# Substitutions in a minibinder against a Chitinophaga SCP2 domain protein

The target was an SCP2 domain-containing protein from Chitinophaga, possibly a single domain of a longer chain. Its site was largely helical, with neighbouring loops, and the binder was a helical protein of 64 residues. All structures and binding outcomes came from a computational model, not from experiment.

Target: MTKTLYYPFMDTLMYAFPPTFKDVPANEGTVVSMIITTDIGGRWNIIRDVHNWTLDKQPDIRADASITLDPVTAWKLFSKSWHLADVTDKVTINGNVQLGEQALKMVSVMA

Starting binder: NNLSPEEREMLVEFLKIIKKILKEYKGYPETRRKVIEHVERILRILGFSDEEIEKIISEFRKLQ

Backbone model:
Amino acid sequence: MTKTLYYPFMDTLMYAFPPTFKDVPANEGTVVSMIITTDIGGRWNIIRDVHNWTLDKQPDIRADASITLDPVTAWKLFSKSWHLADVTDKVTINGNVQLGEQALKMVSVMA
Amino acid sequence: NNLSPEEREMLVEFLKIIKKILKEYKGYPETRRKVIEHVERILRILGFSDEEIEKIISEFRKLQ
């Protein structure tokens, strides 16, 4: 999978990130990040406003929670080719566990 | 278009997911337009003509 094709697909799919958190309470300024590793990946953040979560692509923002996974795992989860329960060792949650687990639900909501 | 079998499979799955994303943004026309613009750009990268792109995009516009 090349950067030319992979990144545009994943960048578009990240519009699923804010609605995944629509019912999640958080203090204004809370940040949750999804990190797809290697040079074909990227970093996507959602930032809590007073009422909403806003998609953001700042590379160096400090996150209250982040999930990290490789490009193959990210695509396979989004496409429902893999089940999260079978690949928990391929996903890393840092920071707030509840927020990180909510971010992983993005793949379930989309599938 | 000159899609490899892998690229074709990825595109099919991608478009299915985009339909679900657009449902989450029902009532949010600015965000829906942005998503559709991303899809349009991807189709151009994959070598689709303006006519082919309009056919696909018109289906997404009807999902409002």

Each trial altered the reference, the best design up to that point. Substitutions refer to the binder, and target residues are identified as such.

## Trial 1. Y28F/T31V

Loop residue Y28 had no steady target contact, while T31 in helix 2 lay against target Y15. The variant was predicted to bind more strongly and became the reference. F28 met target P19 and K22, and V31 added P19 to its Y15 contact. Removing hydroxyls probably suited these rings, though neither substitution was tested alone.

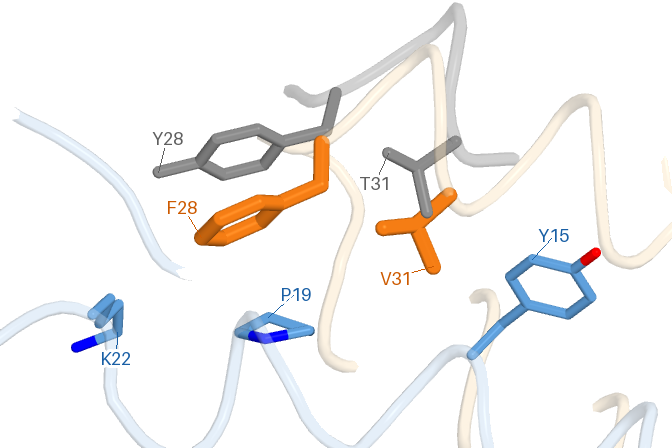
Y28F/T31V beside target Y15, P19 and K22 (blue), with old side chains (gray) laid onto the new pose and new ones in orange. In every panel, a dashed line is a polar contact in that particular model; the text counts only contacts that most of the models share.

## Trial 2. E7T/F14Y/K20N

In helix 1, E7 touched target T2 and L5, F14 rested on target F9, T12 and L13, and K20 hydrogen-bonded to the target A111 backbone. Predicted affinity fell, and the reference stood. T7 only grazed L5, Y14 added a hydrogen bond to T12, and N20 bonded to the M110 and A111 backbones. The extra bonds may not have offset lost packing, including binder I17's against target F78 and S79.

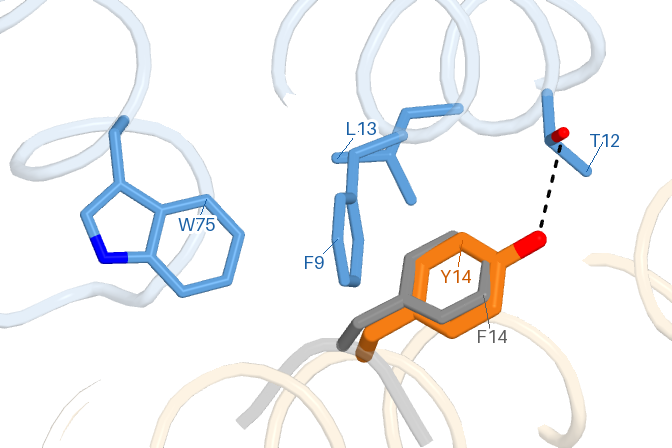
F14Y with target F9, T12, L13 and W75.

## Trial 3. E13G/Y25W

E13 lay against target W75; Y25, also in helix 1, contacted target A16, P19 and V109 and hydrogen-bonded to T20. The pair scored below the reference and was dropped. G13 scarcely reached W75, while W25 touched P19, T20 and K22 without the hydrogen bond. Glycine may have both uncovered the tryptophan and loosened the helix.

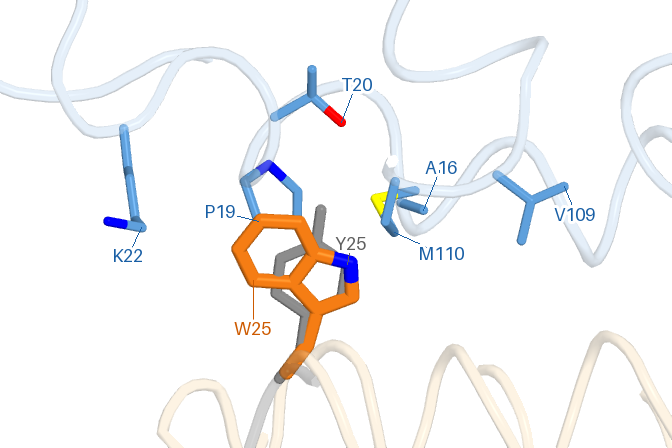
Y25W with target A16, P19, T20 and K22.

## Trial 4. E7M/F14N/I42V

E7 contacted target T2 and L5, F14 covered target F9, T12 and L13, and I42 in helix 2 met target P8 and F9. A large predicted loss ruled this variant out. V42 kept its partners, but M7 retained only L5 and N14 only F9, and binder I17 left target W75 and F78. Placing a small polar amide on a hydrophobic patch was the likeliest cause.

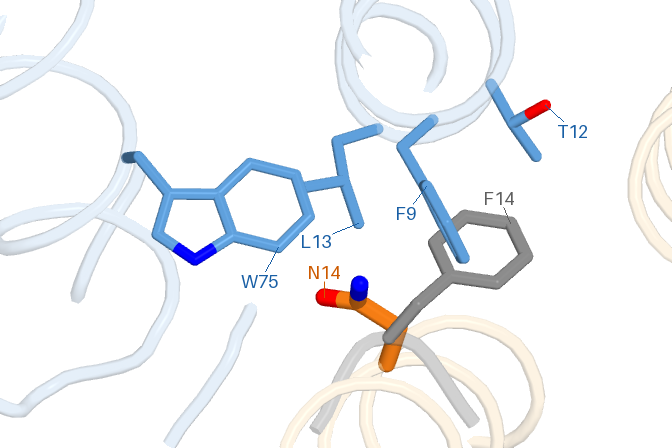
F14N with target F9, T12, L13 and W75.

## Trial 5. H38S

H38 in helix 2 touched target T12 and Y15, hydrogen-bonding to the latter. By the model, the serine variant was more likely to bind, and it became the reference. S38 gave up Y15 and formed a hydrogen bond with T12. A small hydroxyl side chain apparently fitted beside the threonine better than an imidazole ring.

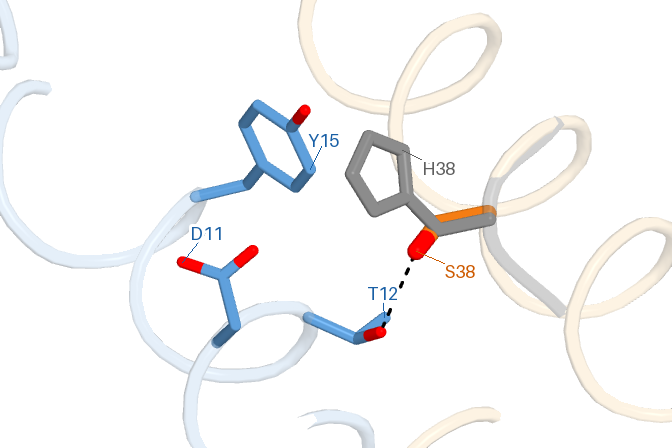
H38S with target D11, T12 and Y15.

## Trial 6. E51A

E51 in helix 3 made no lasting contact with the target. Predicted binding was essentially unchanged, so the reference remained. A51 made none either, as expected for a position away from the interface.

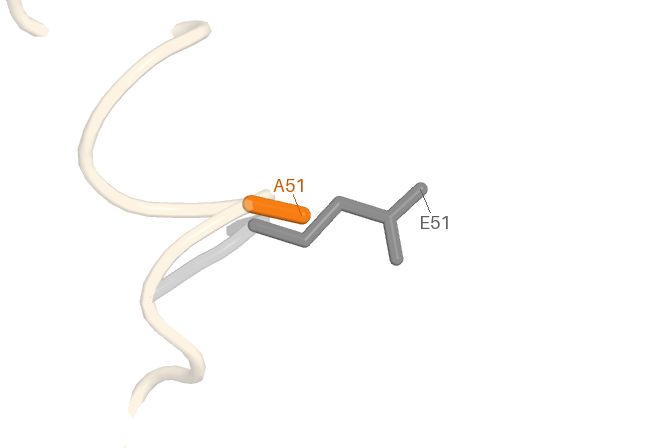
E51A, with no target residue near enough to draw.

## Trial 7. I18V

I18 in helix 1 lightly brushed target T12 and L13. The variant scored level with the reference and was not adopted. V18 still grazed L13, suggesting that the deleted carbon had contributed little.

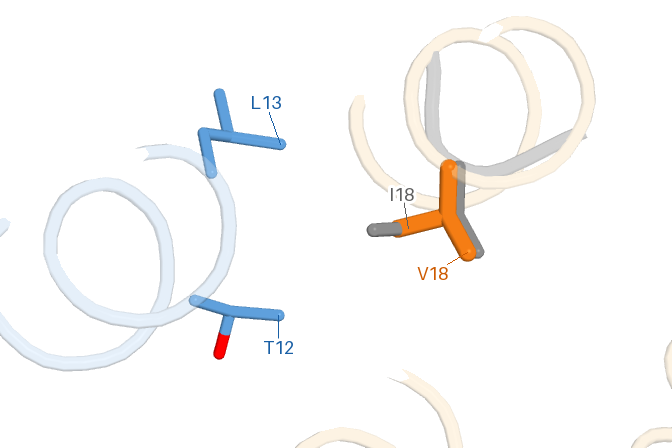
I18V with target T12 and L13.

## Trial 8. F14Y/F28M

F14 sat on target F9, T12 and L13, and F28 on target P19 and K22. The substitutions were predicted to weaken binding and were discarded. Both residues kept their partners, and Y14 again hydrogen-bonded to T12, so the contacts did not explain the loss. Burying a hydroxyl or exchanging a rigid ring for a flexible chain may have been costly.

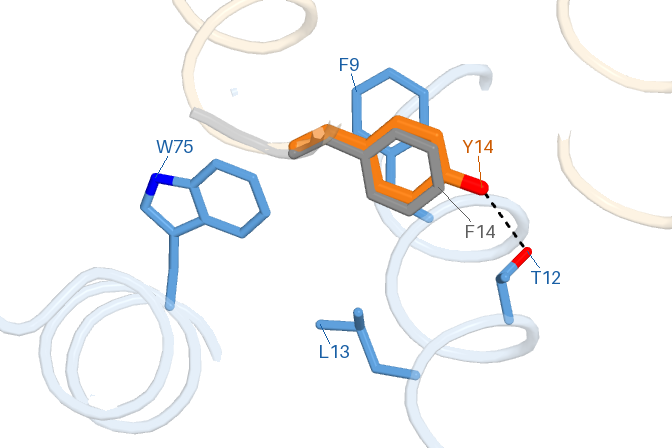
F14Y with target F9, T12, L13 and W75.

## Trial 9. E6I/K34F

E6 in helix 1 hydrogen-bonded to the target M1 backbone, and K34 in helix 2 lay along target Y15. Predicted affinity fell, leaving the reference in place. I6 had no steady contact, F34 hardly touched Y15, and binder I17 lost target W75, F78 and S79. Added hydrophobicity apparently could not replace the displaced contacts.

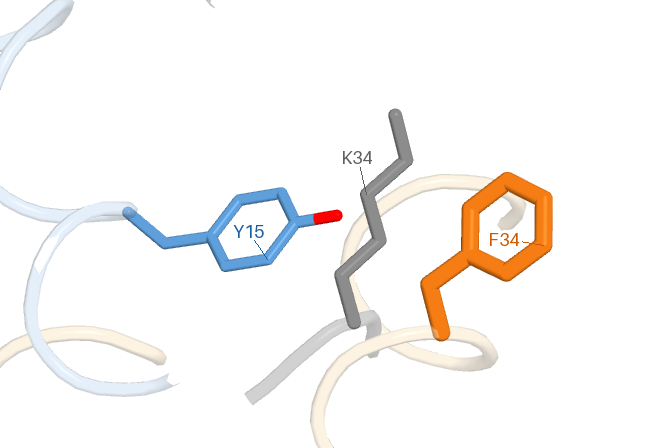
K34F with target Y15.

## Trial 10. K20R/Y25L/L46N

K20 touched target A111, Y25 met target A16 and P19, and L46 in helix 2 rested on target L5. This combination gave a predicted gain and became the reference. R20 hydrogen-bonded to the target F78 backbone and contacted K80 and A111, while binder E24 gained target M110. L25 kept only P19, and N46 just brushed L5. Arginine's reach may have outweighed the like charge of K80, although its contribution was not isolated.

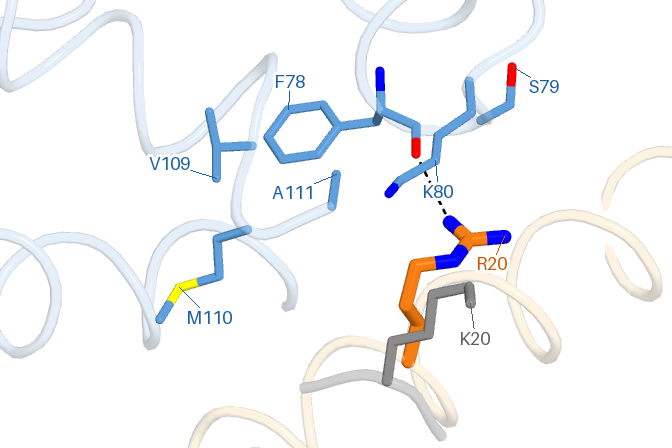
K20R with target F78, K80 and A111.

## Trial 11. L25Y/V35I

L25 contacted target P19, and V35 in helix 2 contacted target Y15. Predicted affinity held roughly steady, and the reference was kept. Y25 regained A16 and its hydrogen bond to T20, and I35 stayed on Y15. These additions may have been offset as binder I21 left target L13 and binder E24 left target M110.

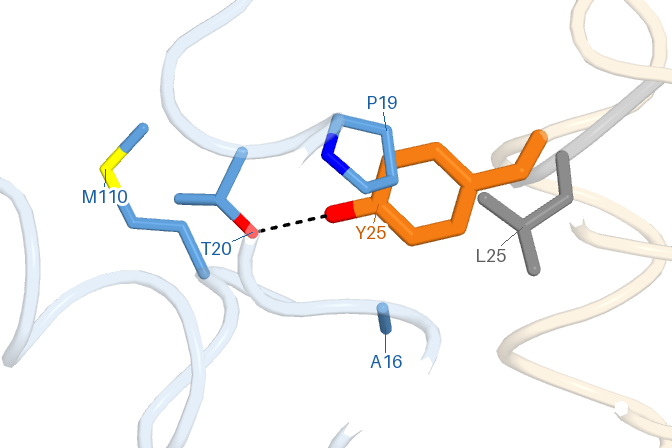
L25Y with target A16, P19 and T20.

## Trial 12. V35P

V35 lay against target Y15. The model rated the proline variant less likely to bind, and it was set aside. P35 still touched Y15, but binder V31 lost that residue and binder F28 lost target P19. Proline lacks a backbone amide hydrogen and probably distorted helix 2, displacing these neighbours.

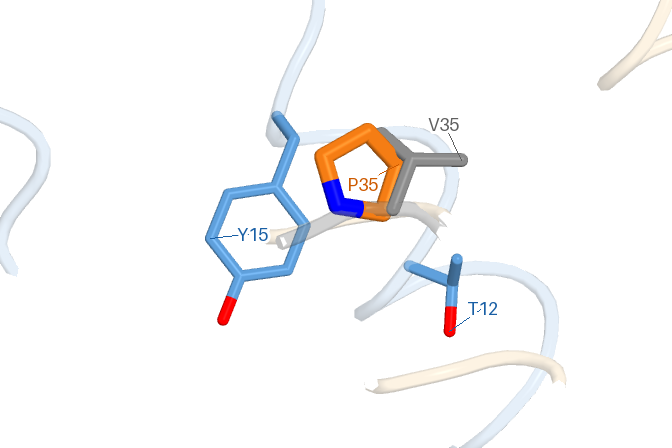
V35P with target T12 and Y15.

## Trial 13. F14Y/I17Y/F28H

F14 covered target F9, T12 and L13; I17, a helical turn away, met target L13, W75, F78 and S79; and F28 touched target P19 and K22. The variant scored far below the reference and was rejected. Y14 hydrogen-bonded to T12 and reached W75, Y17 exchanged W75 and S79 for M110, and H28 kept only P19. Neighbouring tyrosines may have crowded the hydrophobic centre of the interface.

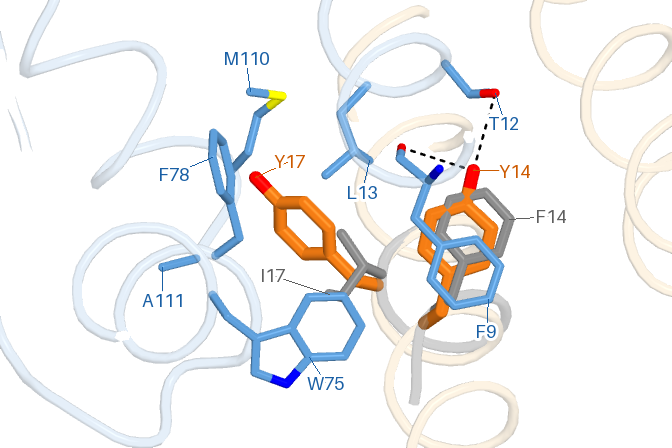
F14Y/I17Y with target F9, T12, L13, W75, F78 and M110.

## Trial 14. I21R/F28P

I21 in helix 1 touched target L13, and F28 lay on target P19 and K22. The result was a predicted loss, so neither substitution was retained. R21 reached target F78 and hydrogen-bonded to the M106 backbone, whereas P28 had no steady contact and binder F14 lost L13. The new bond probably could not repay the lost nonpolar packing.

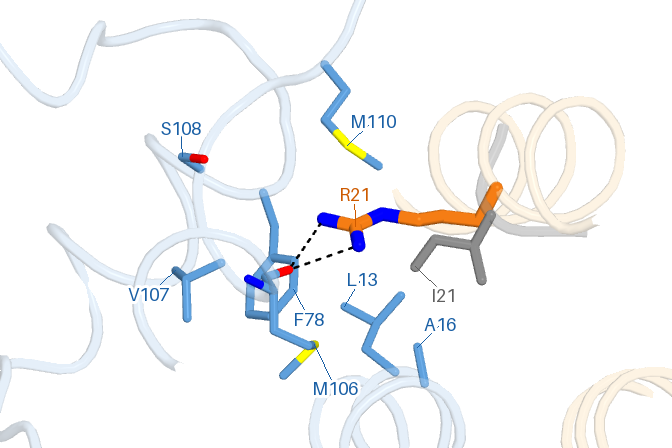
I21R with target L13, F78 and M106.

## Trial 15. E24K/V31T

E24 in helix 1 contacted target M110, and V31 met target Y15 and P19. The variant scored about the same as the reference, which stayed. K24 added hydrogen bonds to the target V109 and M110 backbones, while T31 lost P19. Either the effects cancelled or neither mattered much.

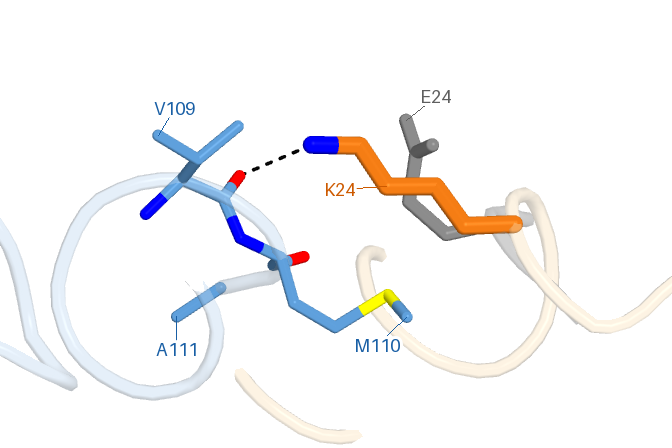
E24K with target V109, M110 and A111.

## Trial 16. F14V/E24K/K34V

F14 rested on target F9, T12 and L13, E24 on target M110, and K34 on target Y15. The set was predicted to weaken binding and was not kept. V14 touched F9 and W75 but lost T12 and L13, while V34 stayed on Y15. K24 bonded to the V109 backbone near the like charge of target K80, and binder R20 lost its bond to F78. Because E24K had appeared in a neutral trial, the smaller residue at 14 was a likelier cause.

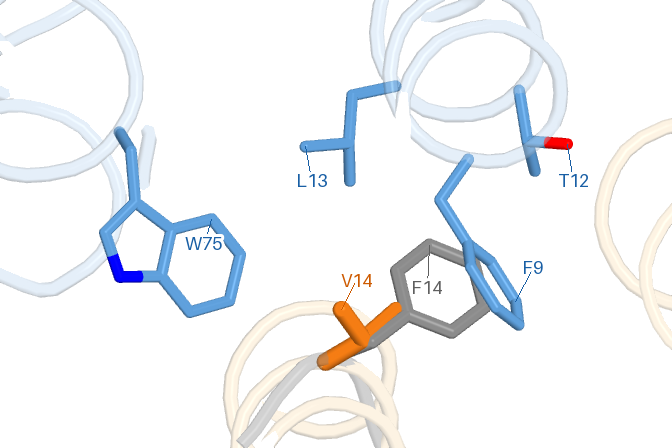
F14V with target F9, T12, L13 and W75.

## Final design and site preferences

The best design came from trial 10 and carried K20R/Y25L/Y28F/T31V/H38S/L46N. It scored far above the starting binder, and its interface was predicted with confidence.

Final binder: NNLSPEEREMLVEFLKIIKRILKELKGFPEVRRKVIESVERILRINGFSDEEIEKIISEFRKLQ

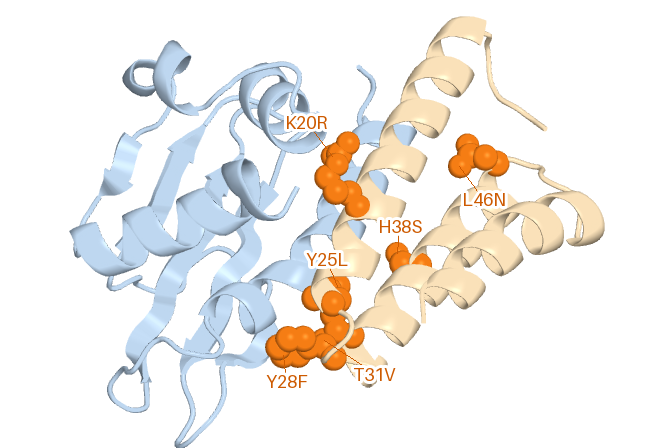
The final complex, with the target pale blue, the binder pale orange and side chains that differ from the start as orange spheres.

The predictions favored a hydrophobic face on binder helix 1, with M10, F14, I17 and I21 covering target F9, L13, W75 and F78, and I42 assisting from helix 2 at target P8 and F9. Binder F28 and V31 supplied nonpolar contact with target P19, while V31, K34 and V35 flanked target Y15. Every variant replacing F14 or F28 scored lower, although each carried other substitutions.

Among polar residues, the clearest modelled preference was a small hydroxyl at binder position 38, bonding to target T12. Arginine at 20, reaching the target F78 backbone, was favored as part of a combination. Binder positions 18 and 51 tolerated smaller side chains, and 25 accepted leucine or tyrosine. The predictions argued against proline within helix 2 and, less directly, against glycine at 13, polar or smaller residues at 14, added bulk at 17, and charge at 21 in place of hydrophobic packing.